# Side-chain replacements in a nanobody designed against a Bacteroidales helix-turn-helix protein

The target was a helix-turn-helix domain-containing protein from Bacteroidales. Its site was a mostly helical surface, with a few loop residues, that mixed hydrophobic and charged side chains.

Target sequence: EAWLEWSRNIALSLVEYMESNGLNRNGLAERLGGSPQYISKILSGKVNFSFKSIAELEQKLNIKLLDVLELA

Starting nanobody (VHH): QVQLVESGGGLVQAGGSLRLSCAASGFIKTSIARWWYRQAPGKEREWVAAISHSPEYQWYADSVKGRFTISRDNAKNTVYLQMNSLKPEDTAVYYCNVGKVYLYNDYVTYWGQGTQVTVSA

Modelled complex:
Amino acid sequence: EAWLEWSRNIALSLVEYMESNGLNRNGLAERLGGSPQYISKILSGKVNFSFKSIAELEQKLNIKLLDVLELA
Amino acid sequence: QVQLVESGGGLVQAGGSLRLSCAASGFIKTSIARWWYRQAPGKEREWVAAISHSPEYQWYADSVKGRFTISRDNAKNTVYLQMNSLKPEDTAVYYCNVGKVYLYNDYVTYWGQGTQVTVSA
Repeated sequence: EAWLEWSRNIALSLVEYMESNGLNRNGLAERLGGSPQYISKILSGKVNFSFKSIAELEQKLNIKLLDVLELA
Repeated sequence: QVQLVESGGGLVQAGGSLRLSCAASGFIKTSIARWWYRQAPGKEREWVAAISHSPEYQWYADSVKGRFTISRDNAKNTVYLQMNSLKPEDTAVYYCNVGKVYLYNDYVTYWGQGTQVTVSA
């Protein structure tokens, strides 16, 4: 349950990034070097992200994702 | 500072419908997704749905998918939750929340006071 909440929070952060930058899914895919299918997956709010993949998102987009996760 | 006011709750029979509203005031400068949560007495707060600002993206908990629809009117800074095919298990206080700020280390969340939804058998 907690990891699903974290996945949704990451998805929302990515959508807010897109909307603030005027990007659609293809635009985000270009910035991440990924496919539209990959973008749809990470925006689903149901992905179990690794710490490595979170770090890659943060670097490529110059945003912070990990500090917003609740770690008990 | 932001205030969120939920409304539209009430008593309804199972199978019925209600439409909840969440009006925001105090204007949030950034475009912000909104969330609906609910909490039944003695239970942990449960996420229900979320919607992006555009509002191209919507997310639903599996327990409500197909029955609830989230929407928003950005001109009124208001988010709605259309609840159809209500079940007694949907009985809870419903809260909206601003799920903003995973960018730039801003951790602020704002909650409303909630609106009661009661679904009788």

All structures and outcomes described here were computed, and none was measured. Residues are numbered sequentially along each chain, not by an antibody scheme. Each design was made from, and compared with, the best one so far, called the parent sequence.

In the starting model, the binder's CDR1 loop lay against target R8, N9 and L12. CDR2 reached target L12, V15, E19, R25 and L43, while CDR3 met target E16, D67 and V68.

## S54->L and Y104->G

The design with S54->L in CDR2 and Y104->G in CDR3 came out behind in the prediction. Binder S54 had hydrogen-bonded to target E19 through both backbone and hydroxyl, whereas binder Y104 had no steady partner. Leucine lacks the hydroxyl and glycine loosens a loop, but the variant could not be placed reliably, and neither replacement could be singled out.

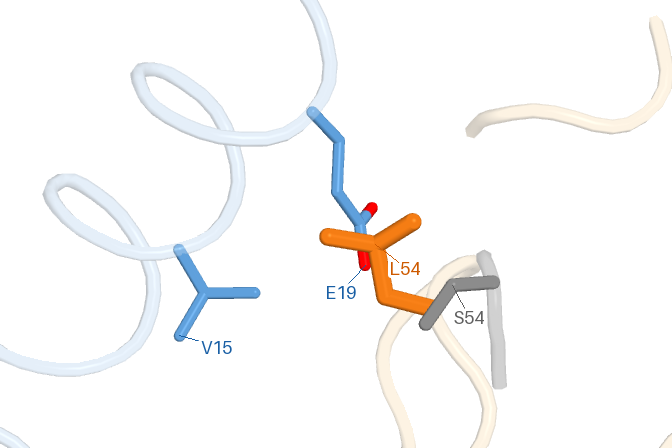
Binder S54->L overlaid on the parent pose near target V15 and E19, with the old side chain gray, the new one orange and target residues blue. Only one of the repeated predictions is pictured each time, with dashes for its possible hydrogen bonds; a bond that most other predictions lack is treated as absent in the text.

## S54->D and Y102->D

Combining S54->D with Y102->D in CDR3 put the design behind the parent sequence. No dependable pose emerged. Aspartate at binder position 54 may have repelled target E19, and the other aspartate removed a ring that had rested on target V68.

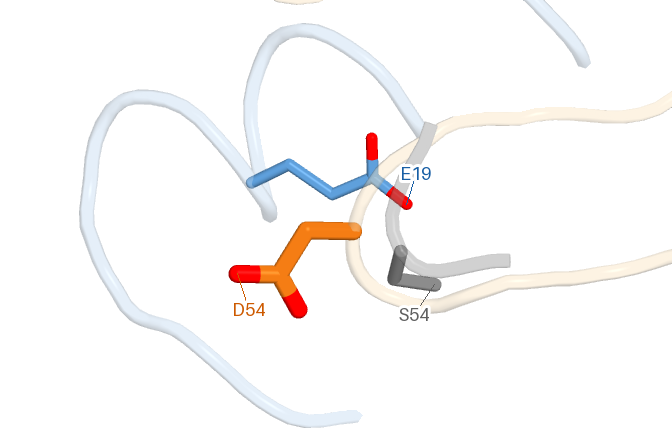
Binder S54->D overlaid on the parent pose beside target E19.

## Y107->F

Y107->F in CDR3 came out about level in the prediction and was not kept. The tyrosine had lain against target D67 and V68 and hydrogen-bonded to the D67 backbone. Phenylalanine cannot make that bond, so the hydroxyl probably mattered little, although the variant's placement was uncertain.

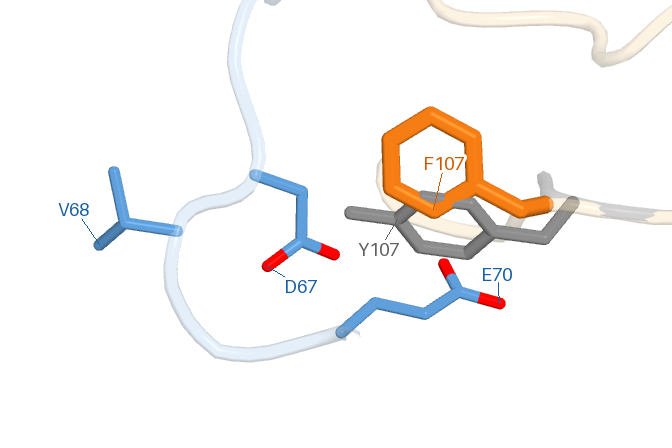
Binder Y107->F with target D67, V68 and E70.

## W35->V and N105->R

With W35->V in CDR1 and N105->R in CDR3, the design came out ahead in the prediction and became the parent sequence. The tryptophan had covered target R8, N9 and L12, whereas valine only grazed L12. Binder N105 had lacked a steady contact, but arginine lay against target K64 and D67 and formed a salt bridge with D67.

Elsewhere, binder Y102 gained packing with target Y17 and I63, and binder Y107 lost its packing with target D67. The new charge pair, the reduced bulk at position 35 or both could have helped.

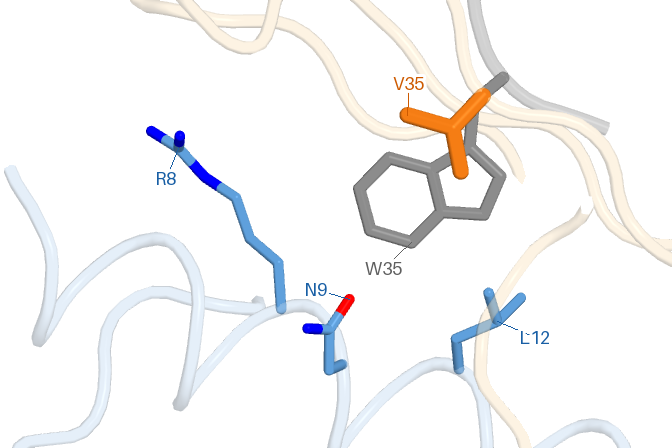
Binder W35->V with target R8, N9 and L12.

## S52->K and Y102->F

S52->K in CDR2, made with Y102->F, fell far behind in the prediction. Binder S52 had hydrogen-bonded to target E19, and binder Y102 had rested on target Y17 and I63. Lysine may have been too long for the serine's space despite its complementary charge. With no reliable pose, this could not be separated from loss of the tyrosine hydroxyl.

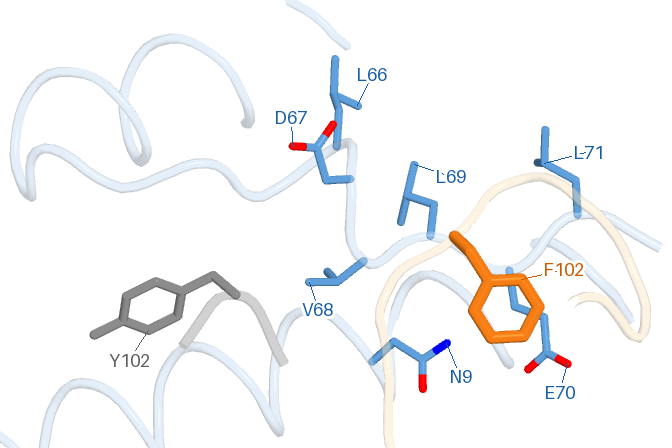
Binder Y102->F overlaid on the parent pose, with target N9 and L66 through L71.

## Y57->I and Y102->S

The prediction placed Y57->I in CDR2, together with Y102->S, behind the parent sequence. Binder Y57 had packed against target V15 and M18, and binder Y102 against target Y17 and I63. Removing both rings plausibly left these hydrophobic patches less well covered, though the new arrangement was unresolved.

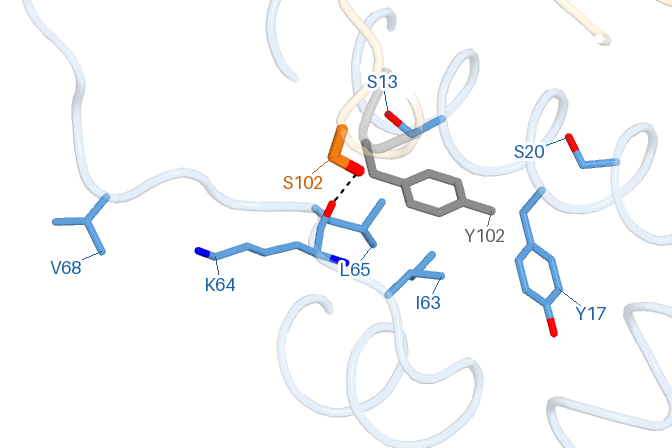
Binder Y102->S with target residues including S13, Y17, I63 and V68.

## Y57->R and Y104->K

The design carrying Y57->R and Y104->K came out far behind. It had no trustworthy pose. Arginine may have been a poor substitute for a ring on nonpolar target V15 and M18. Binder Y104 had no steady target contact, so the contacts gave no account of the lysine's part.

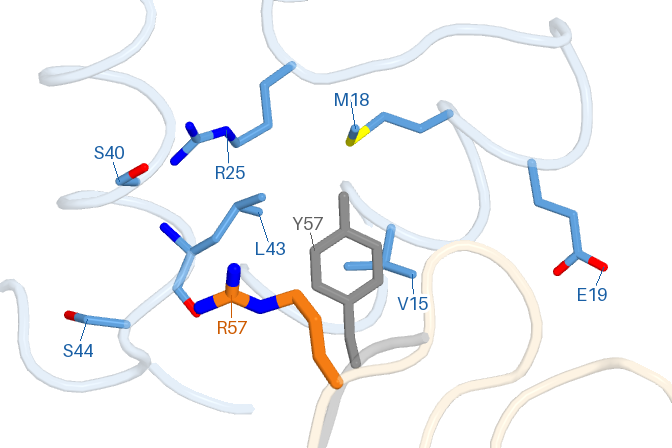
Binder Y57->R with target residues including V15, M18, E19 and R25.

## S31->N and S52->R

Pairing S31->N in CDR1 with S52->R left the design far behind in the prediction. Binder S31 had only brushed target E16, while binder S52 had bonded to target E19. As with lysine, a long cation at position 52 accompanied an ill-defined pose. This suggested limited room there, although neither cation was tested alone.

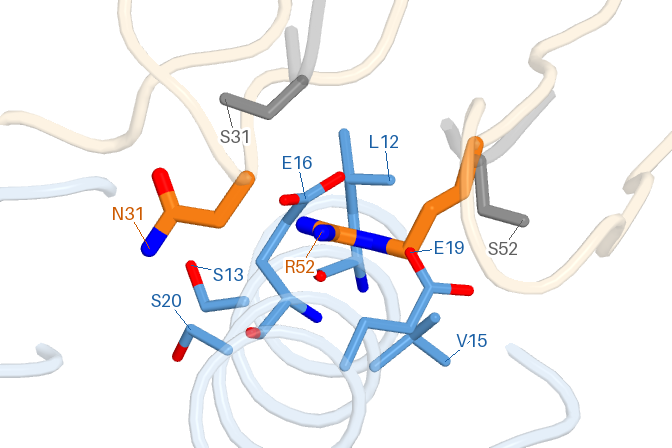
Binder S52->R and S31->N overlaid on the parent pose, with target residues including V15, E16 and E19.

## V35->R and Y57->F

V35->R with Y57->F came out behind the parent sequence. Arginine made only glancing contact with target N9 and L12. Phenylalanine kept target V15 and M18 and added R25 and L43, but binder K100 and V101 lost their packing with target E70 and E16, respectively. Those CDR3 losses may have outweighed the ring's wider reach.

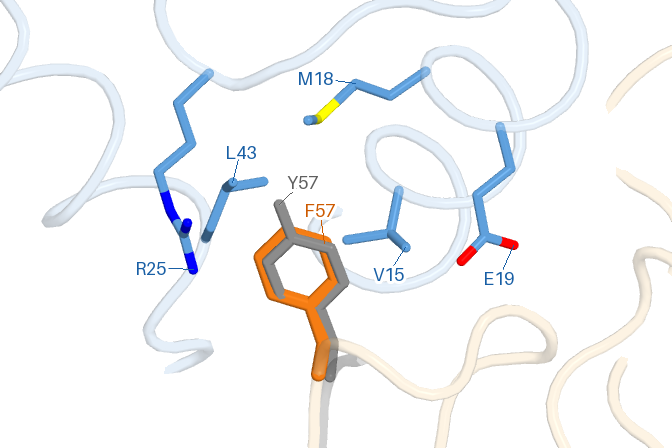
Binder Y57->F with target V15, M18, E19, R25 and L43.

## S31->H

S31->H finished roughly even with the parent sequence, which was retained. Serine had skimmed target E16, and histidine skimmed both E16 and E19. The position appeared too peripheral for the larger side chain to matter.

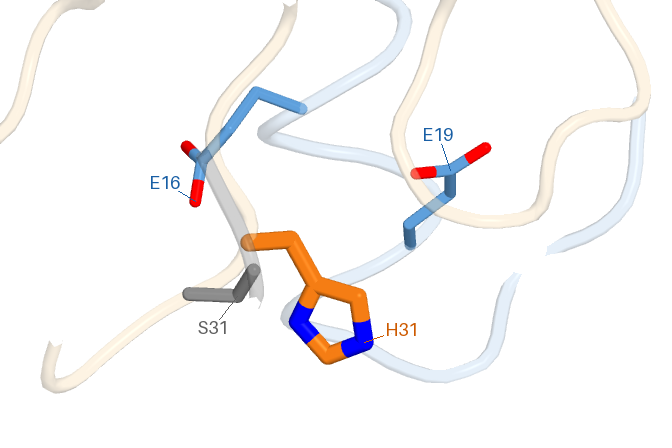
Binder S31->H with target E16 and E19.

## Y57->D

On its own, Y57->D came out behind in the prediction. Aspartate formed a salt bridge with target R25, but gave up the packing against target V15 and M18 and brought a negative charge close to target E19. Binder K100 also lost its packing with target E70. The salt bridge apparently could not repay the lost nonpolar contact and the added repulsion.

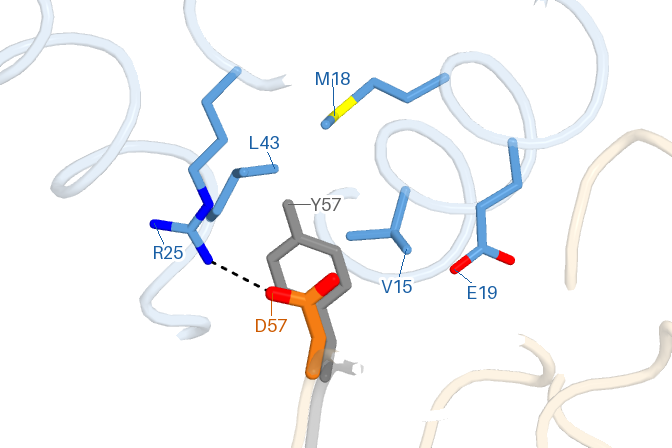
Binder Y57->D with target V15, M18, E19, R25 and L43.

## H53->R

The CDR2 replacement H53->R came out ahead in the prediction and was carried forward. Histidine had lightly touched target E16 and E19, and arginine touched target E19 and S20 just as lightly. Binder Y102 moved from target Y17 and I63 to target N9 and I10, hydrogen-bonding to N9. A positive charge plausibly suited this acidic stretch of helix, although the arginine's sparse contacts explained little.

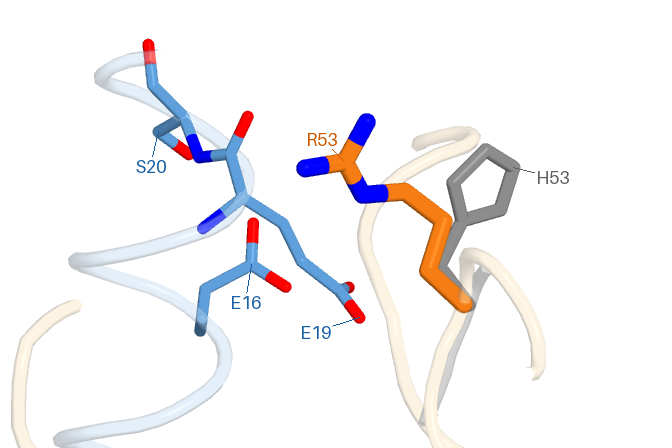
Binder H53->R with target E16, E19 and S20.

## V101->Y and Y104->G

Together, V101->Y and Y104->G in CDR3 set the design behind. In the parent sequence's model, binder V101 had packed against target S13 and E16, and binder Y104 had by now come to rest on E16 and hydrogen-bond to it. The new tyrosine found no steady partner, and glycine scarcely reached target K64.

The pose shifted, bringing binder A33 onto target L12 and binder Y37 into a hydrogen bond with target E5. Binder Y57 and Y102 lost target R25 and N9, respectively. Excess bulk at position 101 or a looser loop could have been responsible.

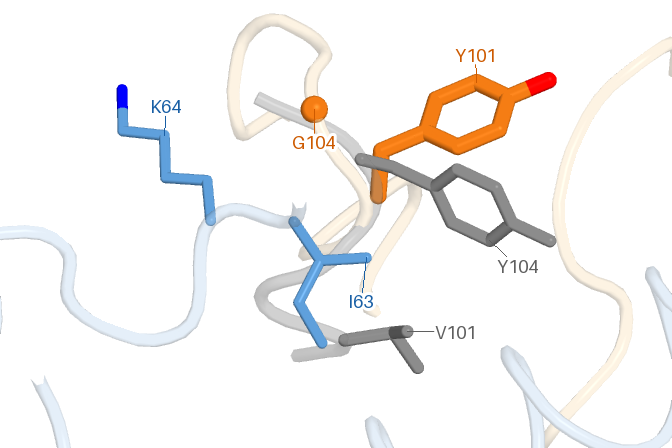
Binder V101->Y and Y104->G near target I63 and K64, with the old binder overlaid on the new pose.

## R105->I and Y107->W

In the prediction, R105->I with Y107->W ended behind the parent sequence. Binder R105 had been in only marginal contact with target K64 and D67, and binder Y107 with D67. Isoleucine packed against target D67 and V68, tryptophan made no lasting contact, and binder Y102 left target N9 and I10 for S13 and E16. Removing a positive charge near target D67 may have cost more than the packing returned.

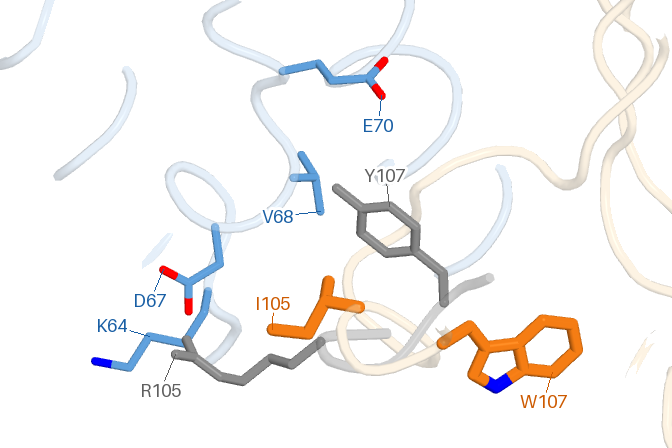
Binder R105->I and Y107->W with target K64, D67, V68 and E70.

## S54->L and E56->Q

The CDR2 pair S54->L and E56->Q came out ahead, and both entered the parent sequence. Leucine still packed against target E19, bonding to it through the backbone where serine had used its hydroxyl. Binder E56 had made no steady contact, whereas glutamine packed against E19 and added a backbone hydrogen bond. Binder R53 gained packing with target E16 and a hydrogen bond to target S20.

Removing a negative charge may have let the loop close around E19. Leucine was evidently acceptable here, so its earlier setback may have reflected Y104->G or the different parent sequence.

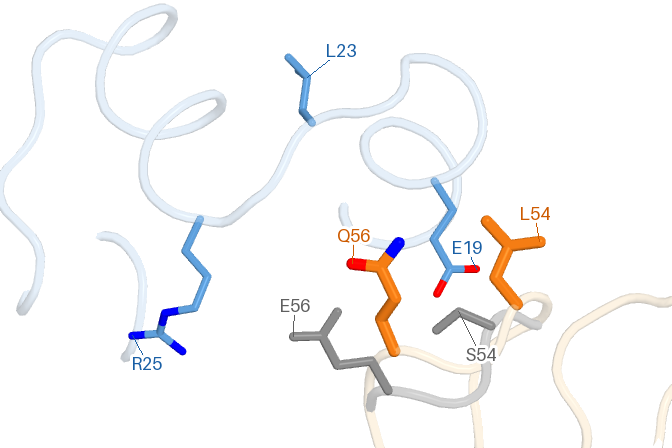
Binder S54->L and E56->Q with target E19, L23 and R25.

## Q56->T and L103->G

Q56->T, combined with L103->G in CDR3, moved the design ahead in the prediction, and both were kept. Threonine preserved the packing and backbone bond to target E19 and added a side-chain hydrogen bond. Binder L103 had lain across target S13, E16, Y17 and I63, while glycine had no steady contact.

Binder Y102 took over S13, E16 and Y17, giving up its bond to target N9. Binder Y57 lost target M18, and binder K100 its salt bridge with target E70. The gain could have come from the threonine hydroxyl, from glycine making room for the neighboring ring, or from both.

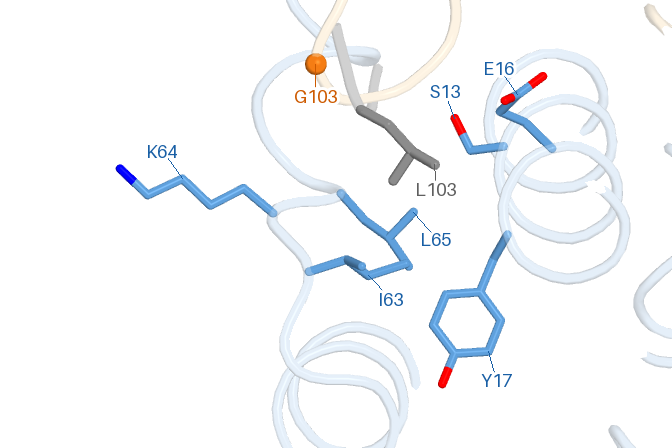
Binder L103->G with target residues including S13, E16, Y17 and I63.

## G99->R and T109->R

The CDR3 replacements G99->R and T109->R came out behind in the prediction. Binder G99 had only grazed target L12, and binder T109 had no steady partner. The new R99 packed against L12 and formed a salt bridge with target E5, R109 formed one with target E70, and binder K100 lost its packing with target N9. Salt bridges must offset the cost of stripping water from charges, which may explain why these did not help.

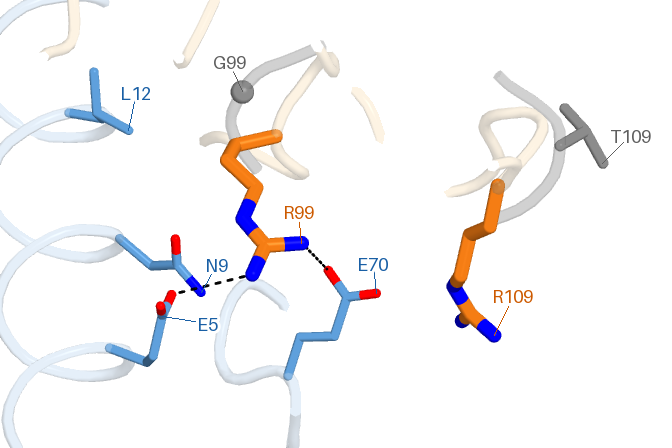
Binder G99->R and T109->R with target E5, N9, L12 and E70.

## V35->W

V35->W, which restored the starting residue, came out behind the parent sequence. Tryptophan packed against target L12, which valine had hardly reached, so the contacts did not explain the result. This isolated replacement nevertheless showed that the prediction preferred valine in this setting.

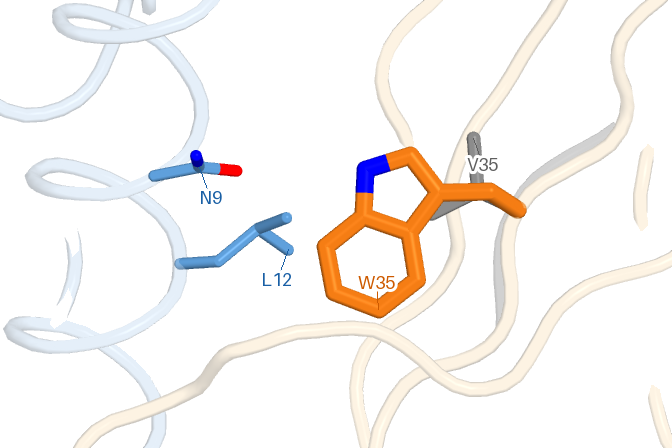
Binder V35->W with target N9 and L12.

## V35->W and Y104->G

When V35->W was combined with Y104->G, the design came out far behind. Tryptophan again met target L12, as did binder A33, while binder K100 and V101 lost their packing with target N9 and S13, respectively. Neither tyrosine nor glycine at position 104 held a steady target contact. The larger deficit than with V35->W alone therefore suggested that Y104 supported the shape of CDR3.

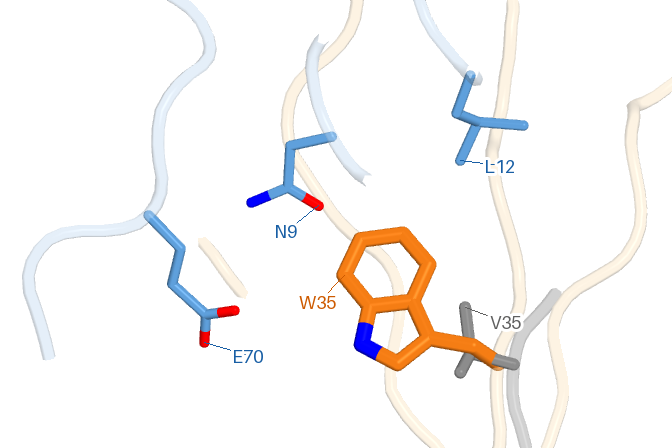
Binder V35->W with target N9, L12 and E70.

## The resulting nanobody

The best design overall was the one produced by Q56->T and L103->G. Relative to the start, it carried W35->V, H53->R, S54->L, E56->T, L103->G and N105->R. It came out far ahead of the starting nanobody in the prediction, with a confidently modelled interface.

Final sequence: QVQLVESGGGLVQAGGSLRLSCAASGFIKTSIARVWYRQAPGKEREWVAAISRLPTYQWYADSVKGRFTISRDNAKNTVYLQMNSLKPEDTAVYYCNVGKVYGYRDYVTYWGQGTQVTVSA

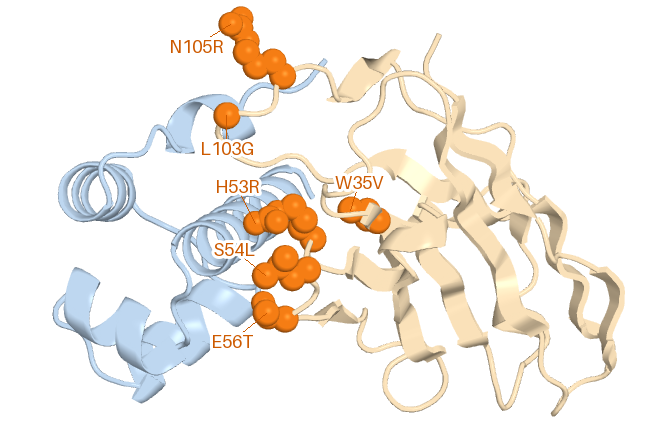
The whole final complex, with the target pale blue, the binder pale orange and side chains that differ from the start as orange spheres.

## What the target wants from a binder

The predictions favored a CDR2 that surrounded target E19 with hydrogen bonds, from small hydroxyl side chains at binder 52 and 56 and from the backbone at 53, 54 and 56. Binder R53 paired with target E16. Aromatic binder Y57 and W59 together covered target A11, L12, V15 and L43, while framework W47 and D62 met target R8 and K46, respectively.

In CDR3, the favored arrangement placed binder K100 against target N9, V68 and the E70 backbone, and compact V101 against target L12, S13 and E16. The ring of binder Y102 lay across target S13, E16, Y17 and I63, followed in the loop by glycine at 103, tyrosine at 104 and arginine at 105. Valine was preferred to tryptophan at binder 35.

The predictions argued against aspartate at binder 57 and glycine at 104. On the weaker evidence of paired replacements, they also disfavored long cations at 52, acids at 54 or 56, a large ring at 101 and loss of the tyrosine at 102. Added salt bridges or packing did not reliably put a design ahead when existing CDR3 contacts were lost with them.